# Replacements in a minibinder against an LpdD-like protein

The target was an LpdD-like chaperone-like domain-containing protein from Desulfitobacteriaceae.

Target sequence: MWQGQEGEGRCLLTLILTDTGNGIHGLLTGGEKPHIGGVVLALPRPSLSGGGWSSDVYITPVPGHKDVDVARTAAETLARELRLPVAITAGIHSDHLCPEELSKIICHCNTLTSSALAFFKNKN

Starting minibinder: GNKELAKYIFEQIEKAKELAKKVSEEAVEKLEKIEKRIKEIIEKLPDPSPFLERLIALLDQQLYNVVYMNEEGSEEDKRYAVKIFLTTFSRFLD

Co-folded model of the target and the binder:
């Protein structure tokens, strides 16, 4: 299990990832009222261009929520780089986010993704 | 075979275009580009069967989301479902 946090206050993000043996399950939470806003499943595959790996991403949003797309990049990246299926449940809720706050949240998610990737690659 | 799989795919894309038209003309234009890209990939691949099977799995799931939100969601939910559909397929075709 890996866990990380980035940011503070309204922009605090927590990512929890569990290795299920042949895949990774995760929870990405943040904001003032954490919840379930959607689910992302990323499946690794060879790139269509033939120059490496990519992933197929399946997203199911929950009505009334638009936060699941933040988890897309994390799931896509982890699945591609680790060559494992990755499922992330996203629950990020903050009312009236300004563009700067949204940008911080995206940046924090990218940082968490990089840290998690380094951890799982070192496990072999 | 592959001809039947491709026929199914393009029929489902036409359904997606009908729902996307309710959202914006831009969404329909993006679906037309996706359709062209799919045709190009089919022509280039020596055996397109694995690609077509993955595409059907993704298309069935994502179209279900669009249909569901069109019937049960708010106007904002409809727009978001179409956005997710377009983004997902753009990434799938990379």
């Amino acid at each position: 299990m890996w866990q990380g946090q980035e940011g503070e206050g309204r922009c605090l993000l927590t990512l929890i990832l569990t290795d299920t043996g042949n895949g990774i399950h995760g929870l990405l939470t943040g904001g003032e009222k954490p919840h379930i806003g959607g689910v992302v499943l990323a499946l690794p595959r060879p790139s269509l261009s033939g120059g490496g790996w990519s992933s197929d991403v399946y997203i199911t949003p929950v009505p009334g929520h638009k936060d699941v797309d933040v988890a897309r990049t994390a799931a896509e990246t982890l699945a591609r780089e680790l060559r494992l299926p990755v499922a992330i449940t996203a629950g990020i809720h903050s009312d009236h986010l300004c563009p700067e706050e949204l940008s911080k949240i995206i940046c924090h998610c990218n940082t968490l993704t990089s840290s998690a990737l380094a951890f799982f690659k070192n496990k072999n | 075979g592959n001809k039947e799989l491709a026929k199914y795919i393009f029929e489902q894309i036409e359904k997606a275009k009908e729902l996307a038209k309710k959202v914006s003309e831009e969404a329909v234009e993006k679906l037309e580009k996706i359709e062209k890209r799919i045709k190009e990939i089919i022509e280039k691949l020596p055996d397109p069967s694995p690609f077509l099977e993955r595409l059907i799995a993704l298309l069935d799931q994502q179209l279900y989301n669009v249909v569901y939100m069109n019937e049960e969601g708010s106007e904002e939910d409809k727009r978001y479902a179409v956005k997710i559909f377009l983004t997902t397929f753009s990434r799938f075709l990379d």

Every structure and binding outcome here came from prediction rather than measurement.

## Met69Phe and Ile84Val

Applied to the starting binder, Met69Phe and Ile84Val were predicted to harm binding. Met69 on helix 3 had rested against target Pro61 and Pro63, and Ile84 on helix 4 against target Ile59. A stiffer ring and a shorter branch may have spoiled this nonpolar fit, but the mutant could not be placed reliably, and the starting design stayed.

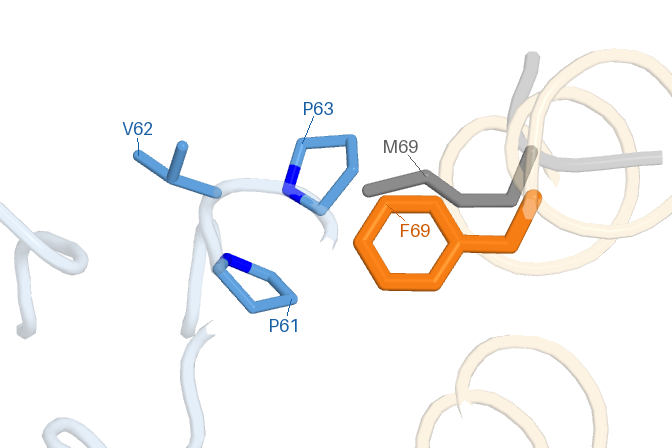
Met69Phe near target Pro61, Val62 and Pro63, with the old side chain gray, the new one orange and the target residues blue. Here and below, any dashes link polar atoms that lie close in one sampled model; the discussion ignores those that don't recur across predictions.

## Asn65Ile

The binder carrying Asn65Ile outperformed the starting design in predicted binding. Asn65 on helix 3 had hydrogen-bonded to the backbone of target Ile59, whereas isoleucine lay against target Thr60 and Pro61. Covering that surface with hydrocarbon was apparently worth more than the hydrogen bond, and Ile65 was carried forward.

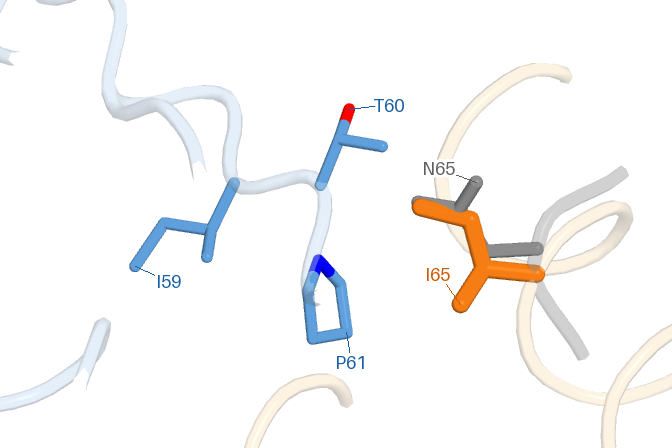
Asn65Ile beside target Ile59, Thr60 and Pro61.

## Pro50Asp and Gln61His

Pro50Asp and Gln61His, both on helix 3, were expected to improve binding greatly. Neither residue at position 50 made lasting contact with the target, and His61, like the glutamine, leaned on target Tyr58 and hydrogen-bonded to target Thr60. Binder Ile84 traded target Asp69 for Pro61, but the contacts did not explain so large a gain or show which replacement caused it. Both were kept.

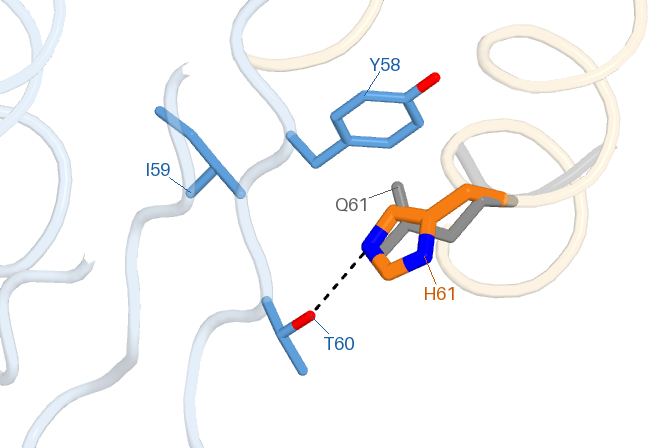
Gln61His beside target Tyr58, Ile59 and Thr60.

## Ile65Ser

Ile65Ser gave a poorer predicted binder than the best design so far. The small, polar serine only grazed target Ile59 and Pro61, probably leaving bare the surface that isoleucine had covered. Binder Thr88 also lost its hydrogen bond to target Arg72. Ile65 stayed.

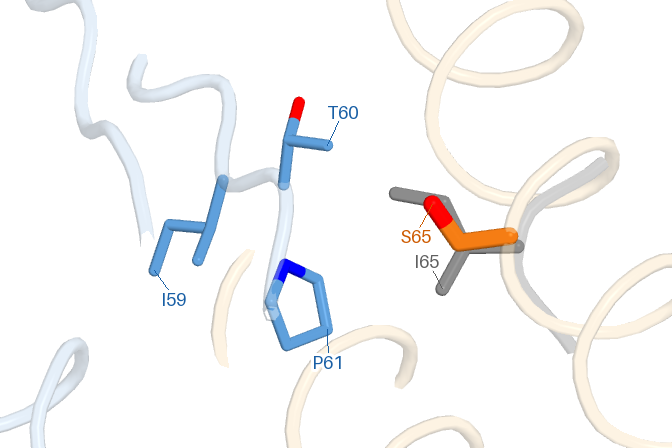
Ile65Ser next to target Ile59, Thr60 and Pro61.

## His61Asn and Ile65Asn

With His61Asn and Ile65Asn, the mutant was computed to bind more weakly than the best design so far. Asn61 still met target Tyr58 but lacked histidine's hydrogen bond to target Thr60. Asn65 exchanged isoleucine's packing for a hydrogen bond to the backbone of target Ile59. Either loss could have mattered, and neither replacement was kept.

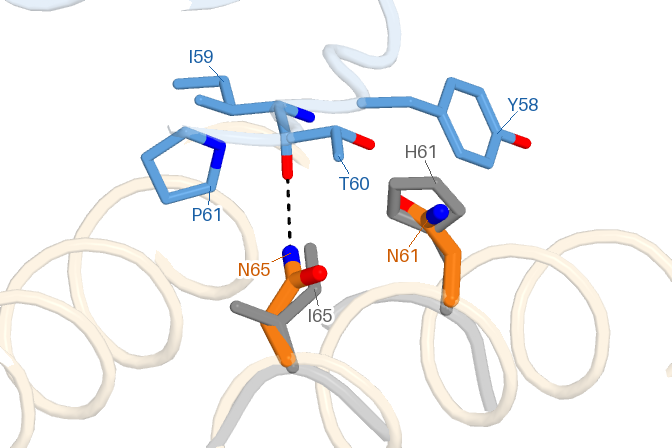
His61Asn and Ile65Asn along the target strand from Tyr58 to Pro61.

## Ile65Asn

On its own, Ile65Asn was predicted to be detrimental to binding and was dropped. Asparagine bonded to the backbone of target Ile59 and touched target Pro61, but no longer covered target Thr60. Like the serine result, this suggested that the site preferred isoleucine's nonpolar bulk to a polar group.

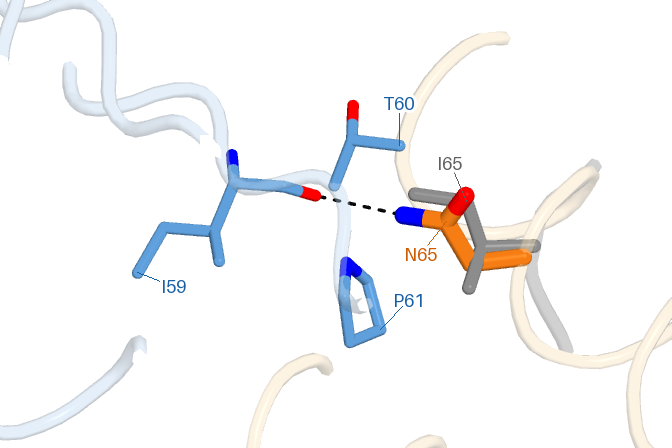
Ile65Asn beside target Ile59, Thr60 and Pro61.

## Phe51Asp and Tyr80Asp

The mutant carrying Phe51Asp and Tyr80Asp fell short of the best design so far in modelled binding. Asp51 on helix 3 retained the contact with target Leu48. Tyr80 on helix 4 had nestled against target Pro61, Lys66 and Val68 and hydrogen-bonded to the backbone of target Lys66 and Asp69, whereas Asp80 reached only Lys66. Losing that network was a plausible cause, though not an isolated one. Both replacements were discarded.

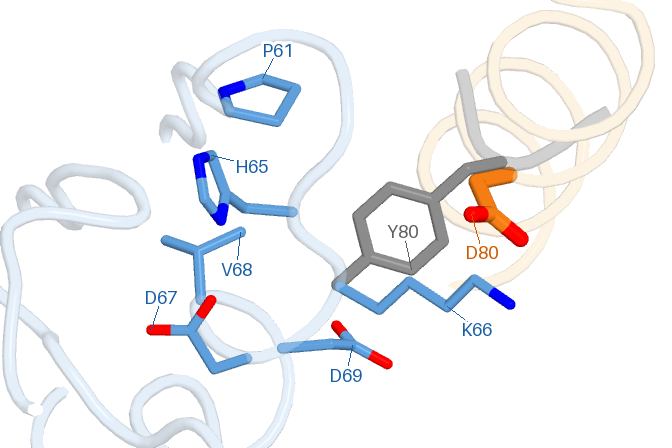
Tyr80Asp with target Pro61 and the stretch from His65 to Asp69.

## Gln62Glu and Ile65Leu

Gln62Glu and Ile65Leu were expected to weaken binding sharply and were not kept. Glu62 on helix 3 preserved the hydrogen bond to the backbone of target Ile59 but added a negative charge. Leu65 held target Pro61 and lost target Thr60. The cost may have come from partly burying a charge, from leucine's different branching, or from both.

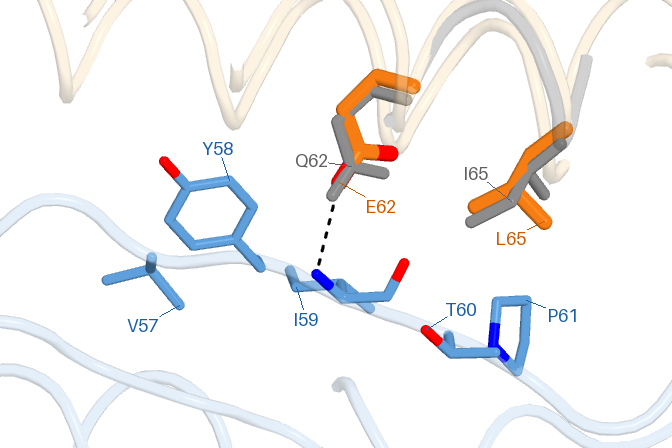
Gln62Glu and Ile65Leu along the target strand from Val57 to Pro61.

## Phe51Ser and Tyr80Phe

Phe51Ser with Tyr80Phe made a far poorer predicted binder than the best design so far, and it docked differently. Ser51 let go of target Leu48, and Phe80 sat against target Pro34 and His35, away from tyrosine's site. The missing ring at 51 or the missing hydroxyl at 80 might each have unsettled the original arrangement. Neither replacement was retained.

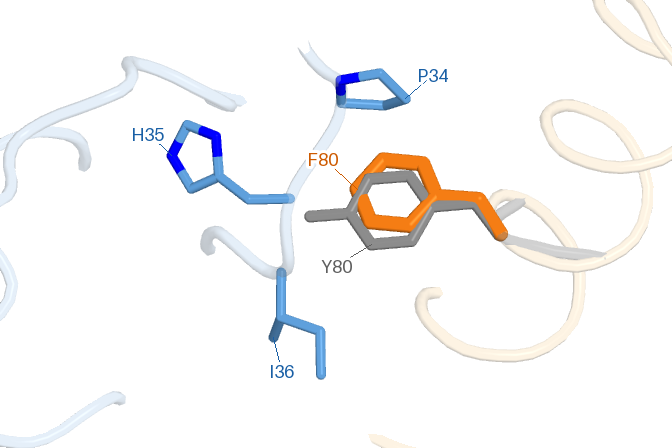
Tyr80Phe near target Pro34, His35 and Ile36, with the old binder laid onto the new pose.

## His61Asn and Thr88Ser

With His61Asn and Thr88Ser, the mutant was computed to bind about as strongly as the best design so far, which stayed in place. Asn61 kept target Tyr58 but again lost the bond to target Thr60. On helix 4, position 88 switched its hydrogen bond from target Arg72 to the backbone of target Val57. Either the old bonds were dispensable or new contacts compensated.

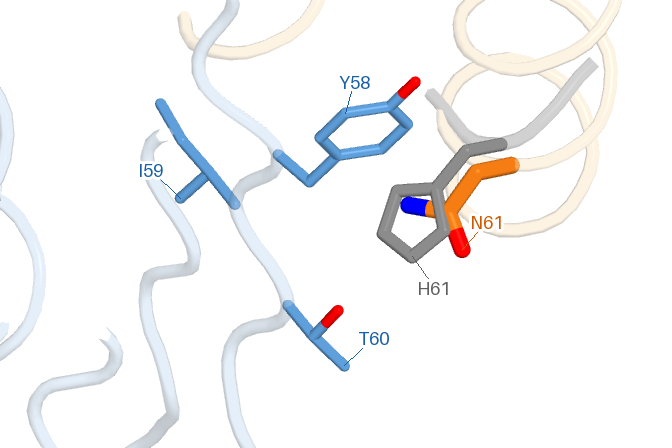
His61Asn beside target Tyr58, Ile59 and Thr60.

## Arg54Glu and Asp77Gln

Together, Arg54Glu and Asp77Gln were predicted to be very damaging to binding and were dropped. Arg54 on helix 3 had formed a salt bridge with target Asp56, despite lying near target Arg45. Asp77 on helix 4 had touched target Pro63 and bonded to the backbone of target Gly64. Glutamate may have been repelled by target Asp56, but no trustworthy complex emerged to check this.

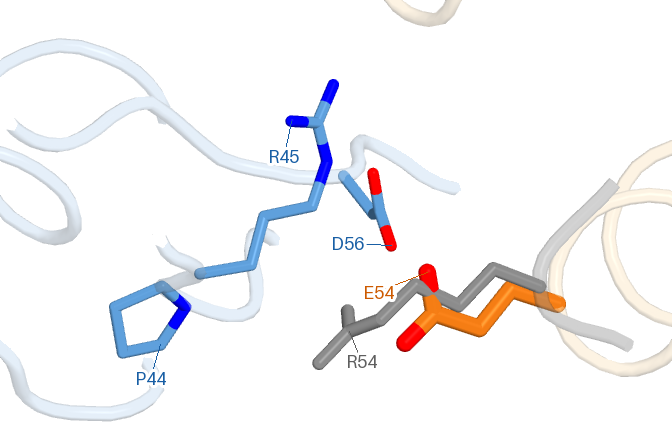
Arg54Glu near target Pro44, Arg45 and Asp56.

## Arg54Glu and His61Trp

The binder carrying Arg54Glu and His61Trp badly underperformed the best design so far in predicted binding, and its placement was again uncertain. Two large losses sharing Arg54Glu cast suspicion on the charge reversal, although bulky tryptophan might also have crowded histidine's site at target Tyr58 and Thr60. Both replacements were rejected.

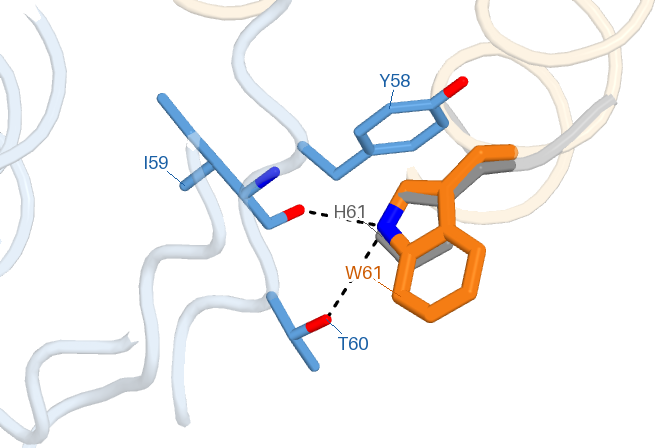
His61Trp near target Tyr58, Ile59 and Thr60.

## Met69Phe and Thr87Ser

Met69Phe and Thr87Ser were expected to weaken binding and were set aside. Phe69 reached target Pro61 and Pro63, where methionine now touched only the latter. Ser87 on helix 4 hydrogen-bonded to target Arg72 instead of resting against it. Meanwhile, binder Ile65 lost target Thr60 and binder Ile84 lost target Pro61, so the new contacts may have displaced more useful ones.

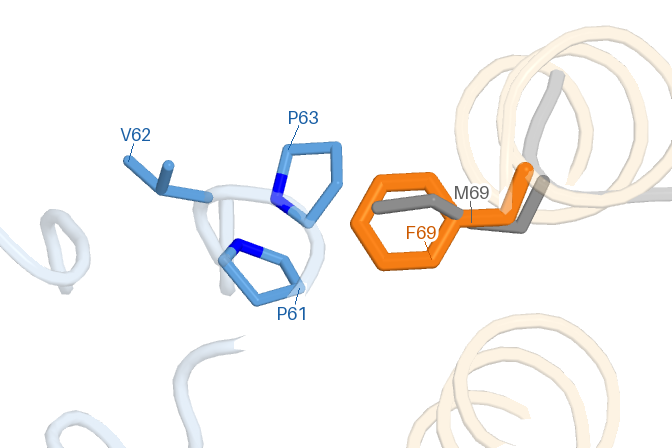
Met69Phe beside target Pro61, Val62 and Pro63.

## Met69Tyr and Glu76Asp

Met69Tyr with Glu76Asp left predicted binding on par with the best design so far. Tyr69 kept target Pro63 and added a hydrogen bond to the backbone of target Pro61. Asp76 on helix 4 formed a salt bridge with target Lys66, which glutamate had only brushed. Lost packing, of binder Ile65 on target Thr60 and binder Asp77 on target Pro63, perhaps offset these gains. Neither replacement was adopted.

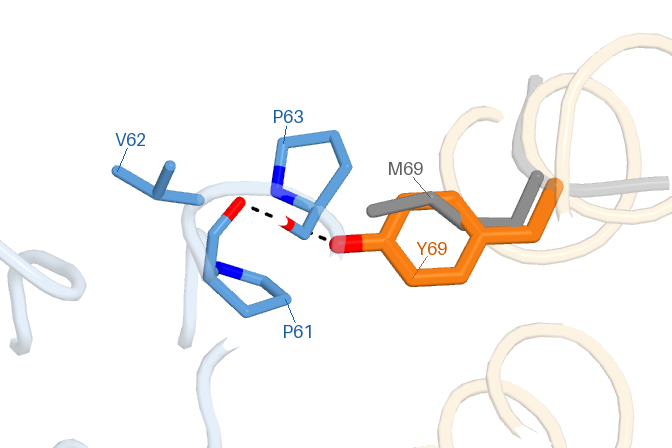
Met69Tyr beside target Pro61, Val62 and Pro63.

## Ile41Phe and Asp94Glu

With Ile41Phe and Asp94Glu, the mutant was computed to bind more strongly than the best design so far. Neither original residue had made consistent contact with the target. Phe41 reached from helix 2 to target Leu48, while the C-terminal Glu94 skimmed target Arg45, Ser47, Leu48, Ser49 and Ser54. The larger side chains plausibly extended the interface around this loop, though their contributions were not separated. Both were carried forward.

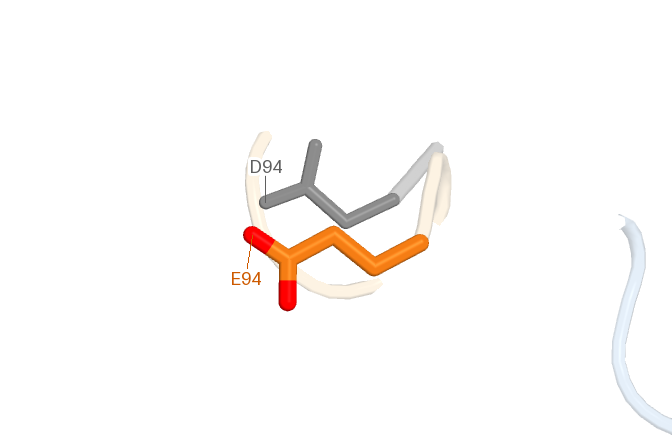
Asp94Glu, with no target residue close enough to be drawn.

## Asp77Asn and Tyr80Glu

Asp77Asn and Tyr80Glu were predicted to be highly detrimental to binding. Asn77 lost the backbone bond to target Gly64 and scarcely reached target Pro63, while Glu80 held none of tyrosine's contacts. A flexible acid was probably a poor substitute for a ring that both packed and hydrogen-bonded, though either replacement could have contributed. Both were dropped.

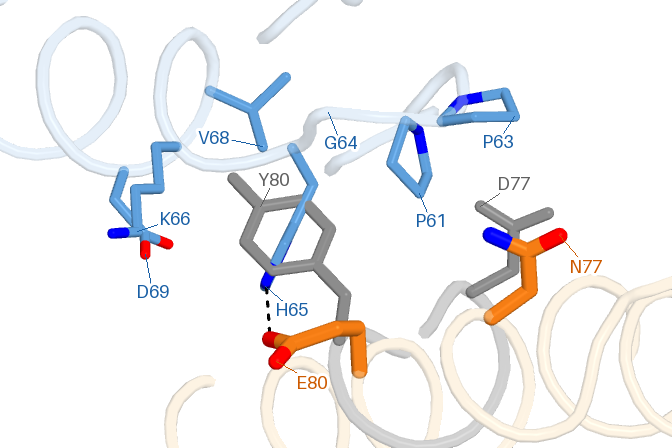
Asp77Asn and Tyr80Glu near target Pro61, Pro63, Gly64, Lys66, Val68 and Asp69.

## Lys21Ala and Ala27Ser

The mutant carrying Lys21Ala and Ala27Ser roughly matched the best design so far in modelled binding. These positions, on helices 1 and 2, had no persistent target contact before or after, which likely explained the indifference. Neither replacement was kept.

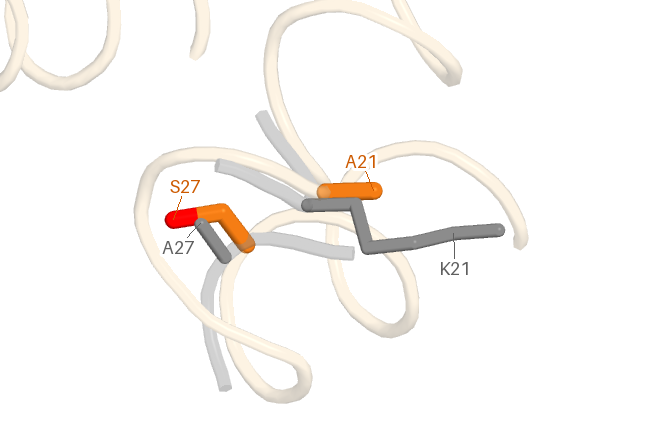
Lys21Ala and Ala27Ser, with no target residue near enough to be drawn.

## Glu76Ile and Tyr80Arg

Glu76Ile and Tyr80Arg were expected to weaken binding and were discarded. Binder Glu76 had by now formed a salt bridge with target Lys66, which isoleucine could not keep. Arg80 gave up tyrosine's network and lay against that same lysine, so an attraction was probably exchanged for a repulsion.

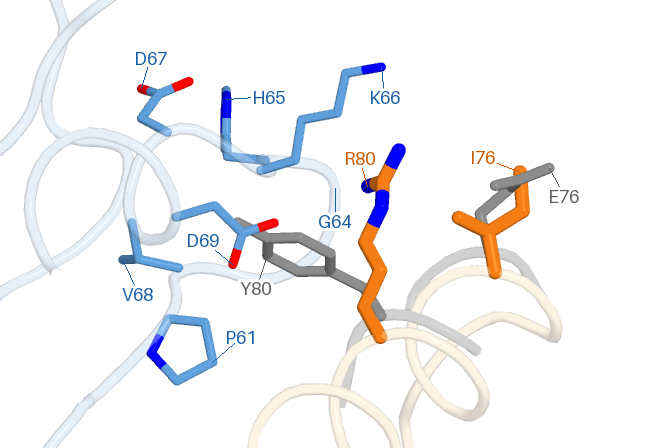
Glu76Ile and Tyr80Arg with target Pro61 and the stretch from Gly64 to Asp69.

## What this target wants from a binder

The best design overall carried Ile41Phe, Pro50Asp, Gln61His, Asn65Ile and Asp94Glu. It was predicted to bind far better than the starting design, through a confidently modelled interface.

Final sequence: GNKELAKYIFEQIEKAKELAKKVSEEAVEKLEKIEKRIKEFIEKLPDPSDFLERLIALLDHQLYIVVYMNEEGSEEDKRYAVKIFLTTFSRFLE

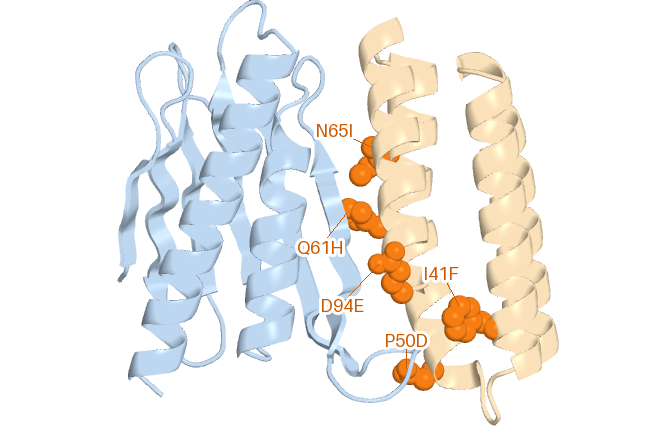
The final complex, with the target pale blue, the binder pale orange and the side chains that differ from the start as orange spheres.

The predictions favored an interface carried by binder helices 3 and 4. The clearest preference was isoleucine at 65, covering target Thr60 and Pro61. Along the same strand, binder Leu58 and His61 met target Tyr58, while neutral Gln62 and nonpolar Ile84 engaged target Ile59. His61 helped as part of a pair with Asp50, as did Phe41 with Glu94.

At one end, the favored binder placed aromatic Phe41 and Phe51 on target Leu48, and positive Arg54 by target Asp56. At the other, it used Tyr80 for packing and backbone hydrogen bonds, Asp77 against target Pro63 and Gly64, and an acid at 76 facing target Lys66. Binder Thr87 and Thr88 met target Arg72, and binder Arg91 paired with target Glu76.

The predictions disfavored serine or asparagine at 65. On the less direct evidence of paired replacements, they also argued against removing Tyr80, reversing the charge at 54, putting phenylalanine at 69, or combining Glu62 with Leu65.